# A Minibinder at the Surface of a Bacteroidota Esterase

Let's begin with a histidine. It sat on a loop of our target, an esterase from Bacteroidota, with acidic and basic patches nearby, and two strands of a 63-residue minibinder rested against it.

The target sequence: MKYLYSLMILGLLTTIDSNAQQQKKAARKTSTSTTSISSQKTESSPFSIGRTDIIKSNILGESRTLNIYLPDGYHPDSAKTYPVIYLLDGSANEDFLHVAGLTQFLSMTETMPAAIVVGIANVDRKRDYTFPTTIAADIKDYPTTGHSEKFISFIGKELQPYIEKNYKTNVSKMLIGQSLGGLLATEILLKSPVLFNQYMIVSPSLWWDNESLLAKAPELLKSLPATKTKVYVAVGKEGAVMEGDAKKLAETLKTTNLEVHFVYFPEGNHANVLHNALYKGFELFNKKK

The starting binder: MRLSNGFLFVRIVTAPDGSRWYRLVSERGREYDVNEADARRYSGDDLSPEAAARFLEALLAAR

Folding the sequences together gives this model.
Amino acid sequence: MKYLYSLMILGLLTTIDSNAQQQKKAARKTSTSTTSISSQKTESSPFSIGRTDIIKSNILGESRTLNIYLPDGYHPDSAKTYPVIYLLDGSANEDFLHVAGLTQFLSMTETMPAAIVVGIANVDRKRDYTFPTTIAADIKDYPTTGHSEKFISFIGKELQPYIEKNYKTNVSKMLIGQSLGGLLATEILLKSPVLFNQYMIVSPSLWWDNESLLAKAPELLKSLPATKTKVYVAVGKEGAVMEGDAKKLAETLKTTNLEVHFVYFPEGNHANVLHNALYKGFELFNKKK
Amino acid sequence: MRLSNGFLFVRIVTAPDGSRWYRLVSERGREYDVNEADARRYSGDDLSPEAAARFLEALLAAR
């Protein structure tokens, strides 16, 4: 990184080499001036909270943008390692900035540990976040859908190994998803549970494919590994289908040994619920027992 | 924001090619992304979420 500096020195105080010969050879004039109260820029540099990485995915056949938040005090040569939060809908103009800021705030107040946030930017969200459907209207309305198996493979075989190789990570891995991202997070929990040990599932689009994932959840949970996994399910005032499906998901998960939390946000809707839901979810996951 | 024809305006998203899209959600939670430039052409340069929702309604009716 190269920095360009503009410095202006006022008055008789100039940047002069302290060469011993300089004092003997030059008579300096001392002058007094009334300096204007205007401020001038002395230095400027980018304010960075992390990095943007672009990785080539062989599985997806495309490049993927990752927005990486690095907590204060992060250093690649330190022995310190951090939990990782993988954020769906993680483009800079979607949820990356407000989620990274929330984790900074909550770590600053010691509500949660400092964490690396990996915002996964979208290319074709409907393609990546949905499993196949036979519902004709869904196929017609969303023609690129049904490729989540490939995206889950990308997460497990390419994304997570890349992050673990290039950043100081520990074994704590969280997935955050809202809406179609909540559908994908639910699918991963039920079909590929070893990929994450914490899940924040907000407003999940469980209506997809005539609610078939929710219907299959009890059977899929029979194969759940015996692990300590935390699951948080949240929904706002979003209509009977969204509210009912999220509640039913949480009830189904509570029949297992998972640590499950469910919160309803009566003042939230699909557009605005995520930030407050995550605030509460982070509090719940980090309560002392 | 709930719009006059029943859709919820969620956010504007920017695609990798820089195009802007209105994310709208139906009462049953179905998500639709409506291209801003297309909605603008349909509505005679109205860039509001209401105009995007009317365009979406017309698109769905034509299918």
């Amino acid at each position: 990184m190269k920095y360009l500096y503009s410095l202006m020195i006022l008055g008789l105080l100039t940047t002069i080499d302290s060469n011993a010969q300089q004092q003997k050879k030059a008579a300096r004039k001392t002058s007094t001036s009334t300096t204007s109260i205007s401020s001038q820029k002395t230095e400027s540099s980018p304010f960075s909270i992390g990095r943007t990485d672009i990785i080539k995915s062989n599985i997806l056949g495309e490049s993927r943008t990752l927005n990486i938040y690095l907590p204060d005090g992060y250093h690649p040569d330190s022995a310190k390692t951090y939990p990782v939060i993988y954020l769906l809908d993680g483009s800079a103009n979607e949820d990356f900035l407000h989620v990274a800021g929330l984790t900074q705030f909550l770590s600053m107040t010691e509500t949660m540990p400092a964490a690396i946030v990996v915002g996964i930017a979208n290319v074709d969200r409907k393609r990546d976040y949905t499993f196949p459907t036979t519902i004709a209207a869904d196929i017609k309305d969303y023609p690129t859908t049904g490729h989540s198996e490939k995206f889950i493979s990308f997460i497990g075989k390419e994304l997570q190994p890349y992050i673990e190789k290039n950043y100081k990570t520990n074994v704590s891995k969280m997935l955050i998803g809202q809406s179609l991202g909540g559908l994908l997070a639910t699918e991963i929990l039920l079909k590929s549970p070893v990929l994450f040990n914490q899940y924040m599932i907000v407003s999940p689009s469980l209506w997809w494919d005539n609610e078939s994932l929710l219907a299959k959840a009890p059977e899929l949970l029979k194969s759940l590994p015996a692990t300590k996994t935390k699951v948080y399910v949240a929904v706002g005032k979003e209509g009977a289908v969204m509210e009912g499906d999220a509640k039913k998901l949480a009830e189904t998960l509570k029949t297992t040994n998972l640590e499950v939390h469910f919160v309803y946000f009566p003042e939230g809707n699909h557009a605005n619920v995520l930030h407050n839901a995550l605030y509460k979810g982070f509090e719940l996951f980090n309560k002392k027992k | 924001m709930r719009l006059s024809n029943g859709f919820l305006f969620v956010r504007i998203v920017t695609a990798p090619d820089g195009s802007r899209w209105y994310r709208l959600v139906s009462e049953r939670g179905r998500e639709y992304d409506v291209n801003e430039a297309d909605a603008r052409r349909y509505s005679g340069d109205d860039l509001s979420p209401e105009a995007a929702a009317r365009f979406l309604e017309a698109l769905l009716a034509a299918r």

Every structure and binding verdict you will meet here came from computation, with no experimental measurement behind it. In each round, a script mutated the best design so far.

## His270 and the Lys140 edge

We started with Val25 to Ile, on the binder's second strand, and it appeared inconsequential for predicted binding. Either side chain lay against that histidine, the target's His270, so the extra carbon seemed to add little. Valine stayed.

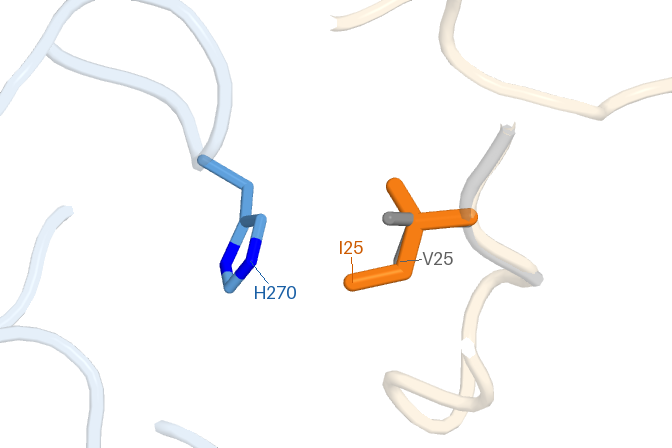
Val25 to Ile beside target His270, with the old side chain gray, the new one orange and target residues blue. The close-ups each come from a single predicted structure, whose polar contacts are dashed; a bond that most other predictions lack is treated as absent in the text.

Round two combined Phe9 to Trp with Arg63 to Met, and the modelled hold on the target was far looser. Either ring at position 9 only grazed the target's Ala271. Arg63, the binder's last residue, had formed a salt bridge with target Asp141 and a hydrogen bond to the Lys140 backbone, whereas methionine merely leaned on Lys140. Binder Arg11 also lost its bridge to target Glu94. We could not divide the blame between the mutations.

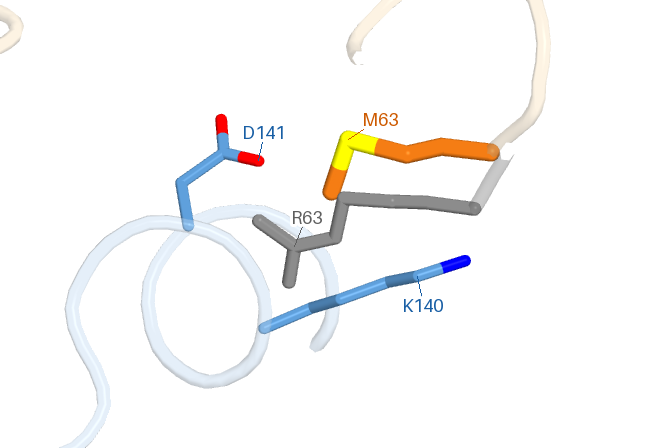
Arg63 to Met, with target Lys140 and Asp141.

## The acidic patch at Glu94

With Arg11 to Asp, on the first strand, the predicted interaction lost a great deal of strength against the best design so far. Arginine had paired with the target's Glu94 and Asp95, and the variant could not be placed reliably. Presumably, putting a carboxylate among carboxylates turned attraction into repulsion.

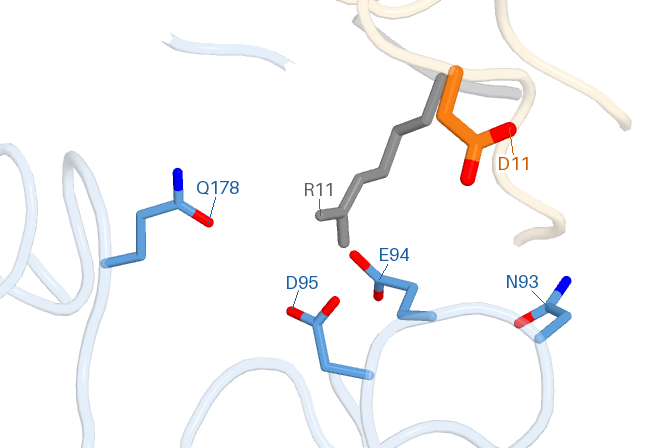
Arg11 to Asp, overlaid on the earlier pose, near target Asn93, Glu94, Asp95 and Gln178.

Next, Leu8 to Tyr with Arg23 to Asn conferred sharply diminished binding in the model. Leu8 had nestled against the target's Asn269 and His270, while Arg23, on the second strand, had bridged to Glu94 despite lying near the target's positive Arg125. No dependable pose emerged. The bulkier ring, the missing charge, or both could have been responsible.

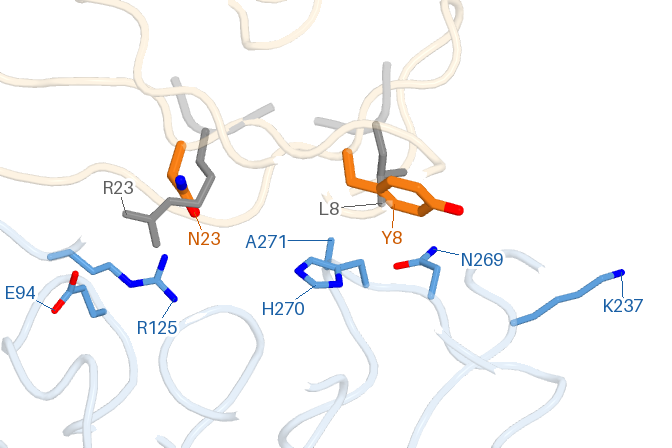
Leu8 to Tyr and Arg23 to Asn, with target Glu94, Arg125, Asn269 and His270.

## The third strand and the tail

For Asp33 to His with Arg63 to Ala, predicted affinity came out far behind the best design so far. Asp33, on the third strand, had paired with the target's Lys126. Histidine offers no negative charge for that job, and alanine cannot replace arginine opposite Asp141. The placement became uncertain, and neither mutation could be singled out.

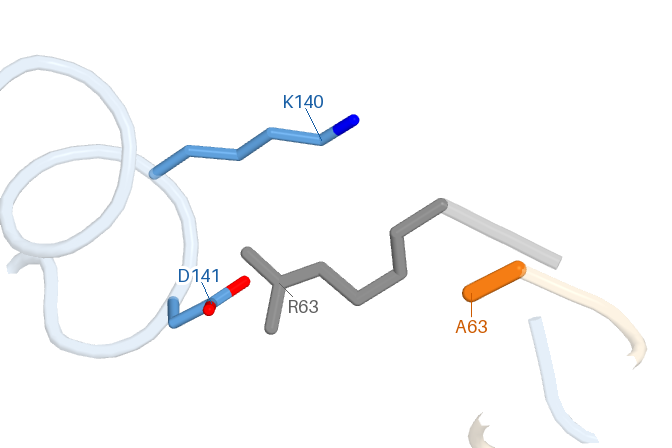
Arg63 to Ala beside target Lys140 and Asp141.

Arg63 to Gln, by itself, appeared to make no difference to computed binding. Glutamine gave up the bridge to target Asp141 but touched and hydrogen-bonded to Lys140, in a shifted pose. This suggested that the tail could manage without its charge, at least with a polar replacement. Arginine was retained.

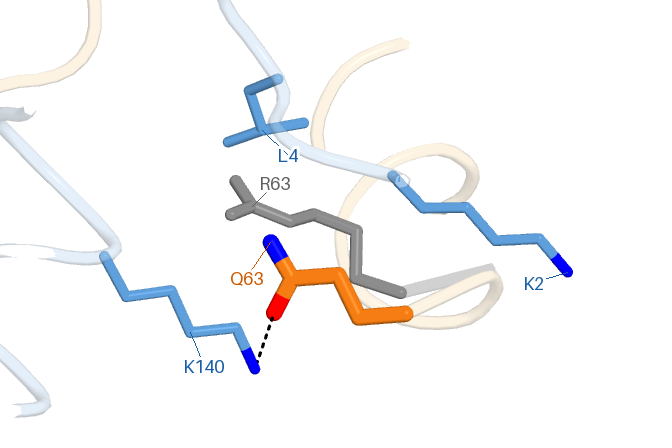
Arg63 to Gln, with the old binder laid onto the new pose, near target Lys2, Leu4 and Lys140.

Then came Glu31 to Ser, and the predicted hold was much looser. This third-strand glutamate had bridged to the target's Arg125, hydrogen-bonded to Ser179 and rested on Leu180. Serine kept the backbone hydrogen bond to target Tyr142 and added another to Lys126, but was apparently too short, and lacked the charge, to do the rest. Farther off, the binder's Arg11 lost Glu94, Asp33 lost Lys126, and Arg63 lost the Lys140 backbone.

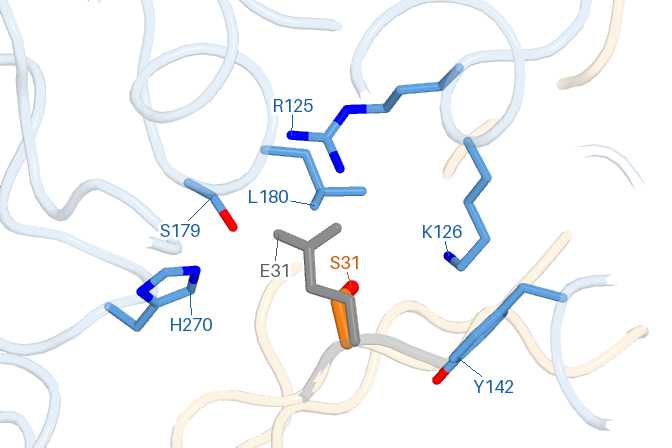
Glu31 to Ser among target Arg125, Lys126, Tyr142, Ser179, Leu180 and His270.

Next door, with Arg30 to Tyr, the modelled interaction lost much of its strength. Arginine had lain against the target's Trp207 while bridging to Asp138 and Asp141. Tyrosine might pack on a tryptophan, but it brings no positive charge to those acids, which may be why no trustworthy pose was found.

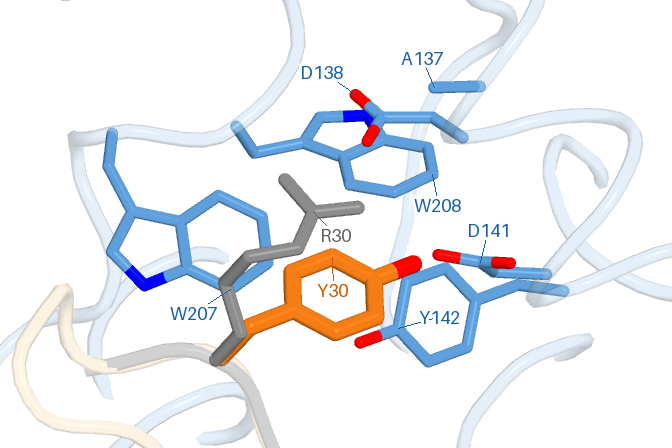
Arg30 to Tyr, overlaid on the earlier pose, with target Asp138, Asp141, Trp207 and Trp208.

## Asn93 and the binder's periphery

Thr14 to Ile, on the first strand, conferred improved predicted binding. Threonine had hydrogen-bonded to the target's Asn93, and isoleucine packed against it instead. A hydrogen bond can be worth little when water offers an equivalent, so covering that surface with a larger nonpolar group may have paid better. This variant became the best design so far.

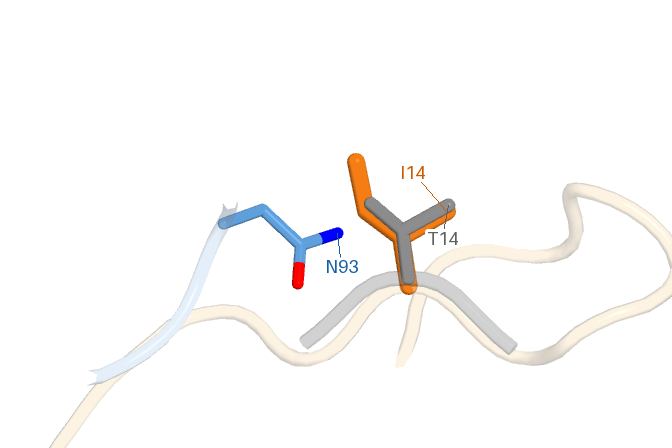
Thr14 to Ile beside target Asn93.

For Arg2 to Asp with Ala39 to Leu, computed affinity came out ahead of the best design so far. Neither position, in the opening loop and first helix respectively, touched the target consistently before or after. Elsewhere, binder Arg28 settled against target Val241, and Arg63 lay near the like charge of Lys140. The contacts did not clearly explain the gain or assign it to either mutation. Both were carried forward.

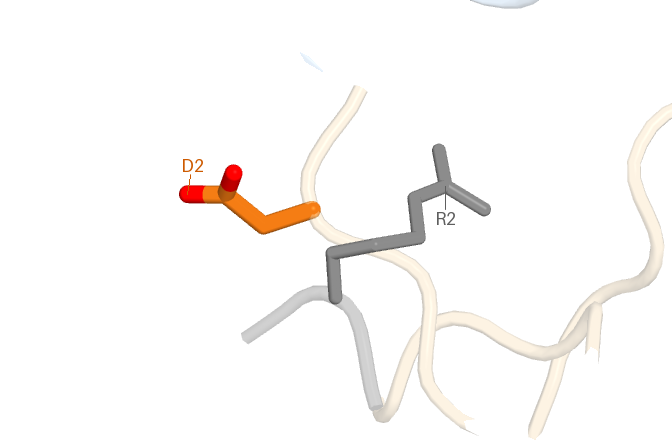
Arg2 to Asp, with no target residue close enough to draw.

Leu8 to Asp with Arg63 to Leu appeared severely detrimental to predicted binding. Aspartate no longer made leucine's contact with the target's Asn269 and His270, as one might expect of a short, water-loving side chain. Leu63 still touched Lys140 but could not pair with Asp141. The binder's Arg11 and Arg23 also lost their bridges to Glu94, so the damage seemed to spread beyond either site.

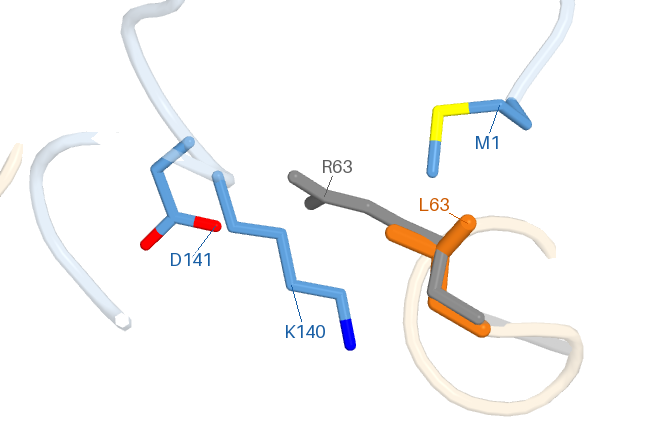
Arg63 to Leu near target Met1, Lys140 and Asp141.

With Ala58 to Glu, the modelled hold was neither firmer nor looser than that of the best design so far. This second-helix position had no lasting target contact in either form, so the new charge probably found no partner there. Alanine stayed.

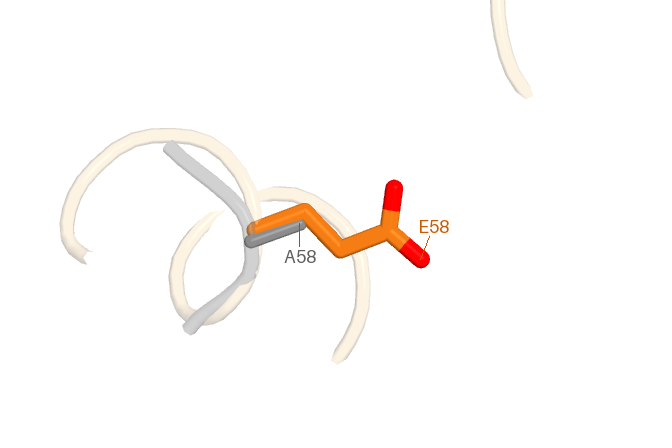
Ala58 to Glu, with no target residue within drawing range.

## Ala271, Lys126 and the second helix

With Val10 to Thr and Asp33 to Asn, the predicted interaction lost strength. Threonine, shaped much like valine, preserved the first strand's packing on the target's His270 and Ala271, but uncharged asparagine only brushed Lys126. Binder Glu31 gained a backbone hydrogen bond to Lys126 while losing its hydrogen bonds to Ser179 and His270, the latter absent from the starting design. The missing salt bridge was a plausible cause, though the new hydroxyl could also have mattered.

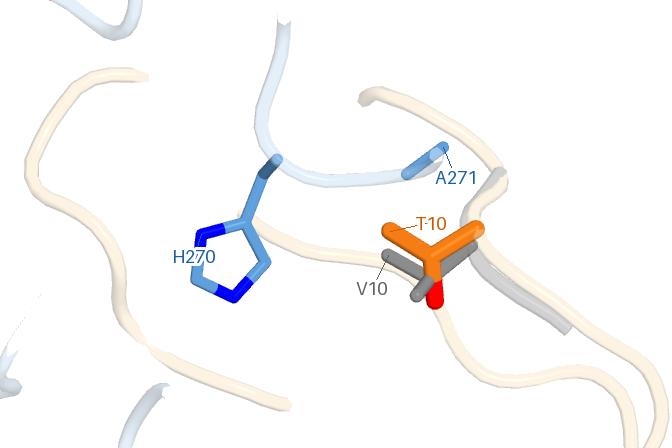
Val10 to Thr against target His270 and Ala271.

Val10 to Leu with Glu31 to Thr conferred greatly diminished binding in the model, and the binder's position became unreliable. Like serine earlier, threonine lacked the reach and charge to pair with the target's Arg125. That alone might have sufficed, so we learned little about leucine beside His270 and Ala271.

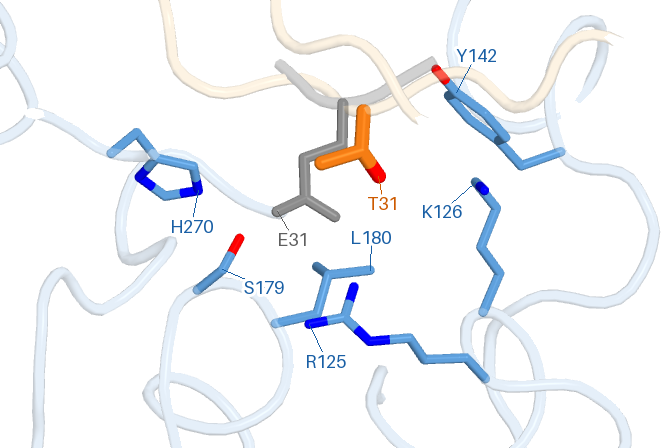
Glu31 to Thr among target Arg125, Lys126, Tyr142, Ser179 and His270.

For Glu57 to Gln with Ala58 to Glu, predicted affinity came out even with the best design so far. The negative charge moved one step along the second helix, where neither position engaged the target steadily before or after. Neither mutation was kept.

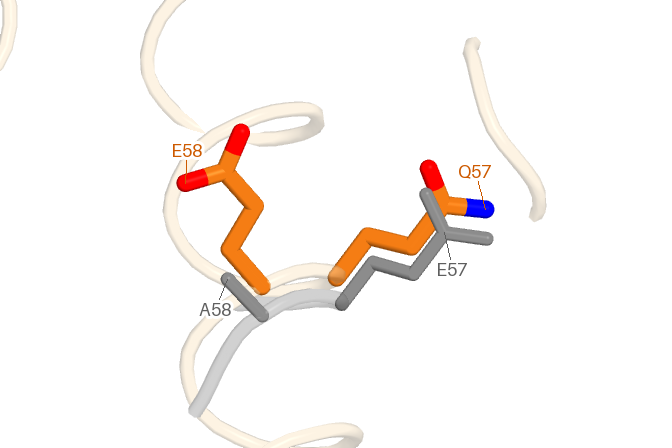
Glu57 to Gln and Ala58 to Glu, with no target residue near enough to show.

## The whole interface

The best design overall carried Arg2 to Asp, Thr14 to Ile and Ala39 to Leu. It was predicted to bind far better than the start, with a confidently modelled interface.

Its sequence: MDLSNGFLFVRIVIAPDGSRWYRLVSERGREYDVNEADLRRYSGDDLSPEAAARFLEALLAAR

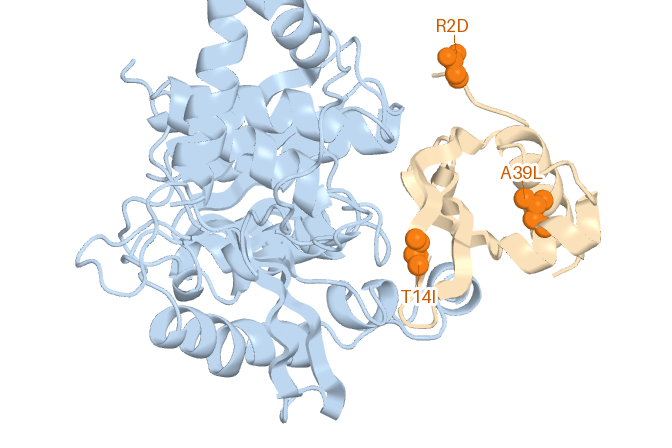
The final complex, with the target pale blue, the binder pale orange and side chains that differ from the start as orange spheres.

So what did this target want? Above all, the predictions favored long, complementary charged side chains: binder Arg11 facing target Glu94 and Asp95, Arg30 facing Asp138 and Asp141 beside Trp207, and Glu31 reaching Arg125 and Ser179. They also favored keeping the binder's Arg23 opposite Glu94 and Asp33 opposite Lys126, although those were only changed in pairs.

For packing, the predictions favored isoleucine at binder position 14 against target Asn93. Around target His270, the best design kept aliphatic Leu8, Val10 and Val25, with isoleucine tolerated at 25. Binder position 63 accepted arginine or glutamine, while nonpolar replacements appeared only in pairs that fared poorly. Asp2 and Leu39 were favored together for unclear reasons, and the changes tried at 57 and 58 were neutral. What the models most clearly advised against was reversing the charge at binder position 11, removing it at 30, or trading the glutamate at 31 for a short, neutral side chain.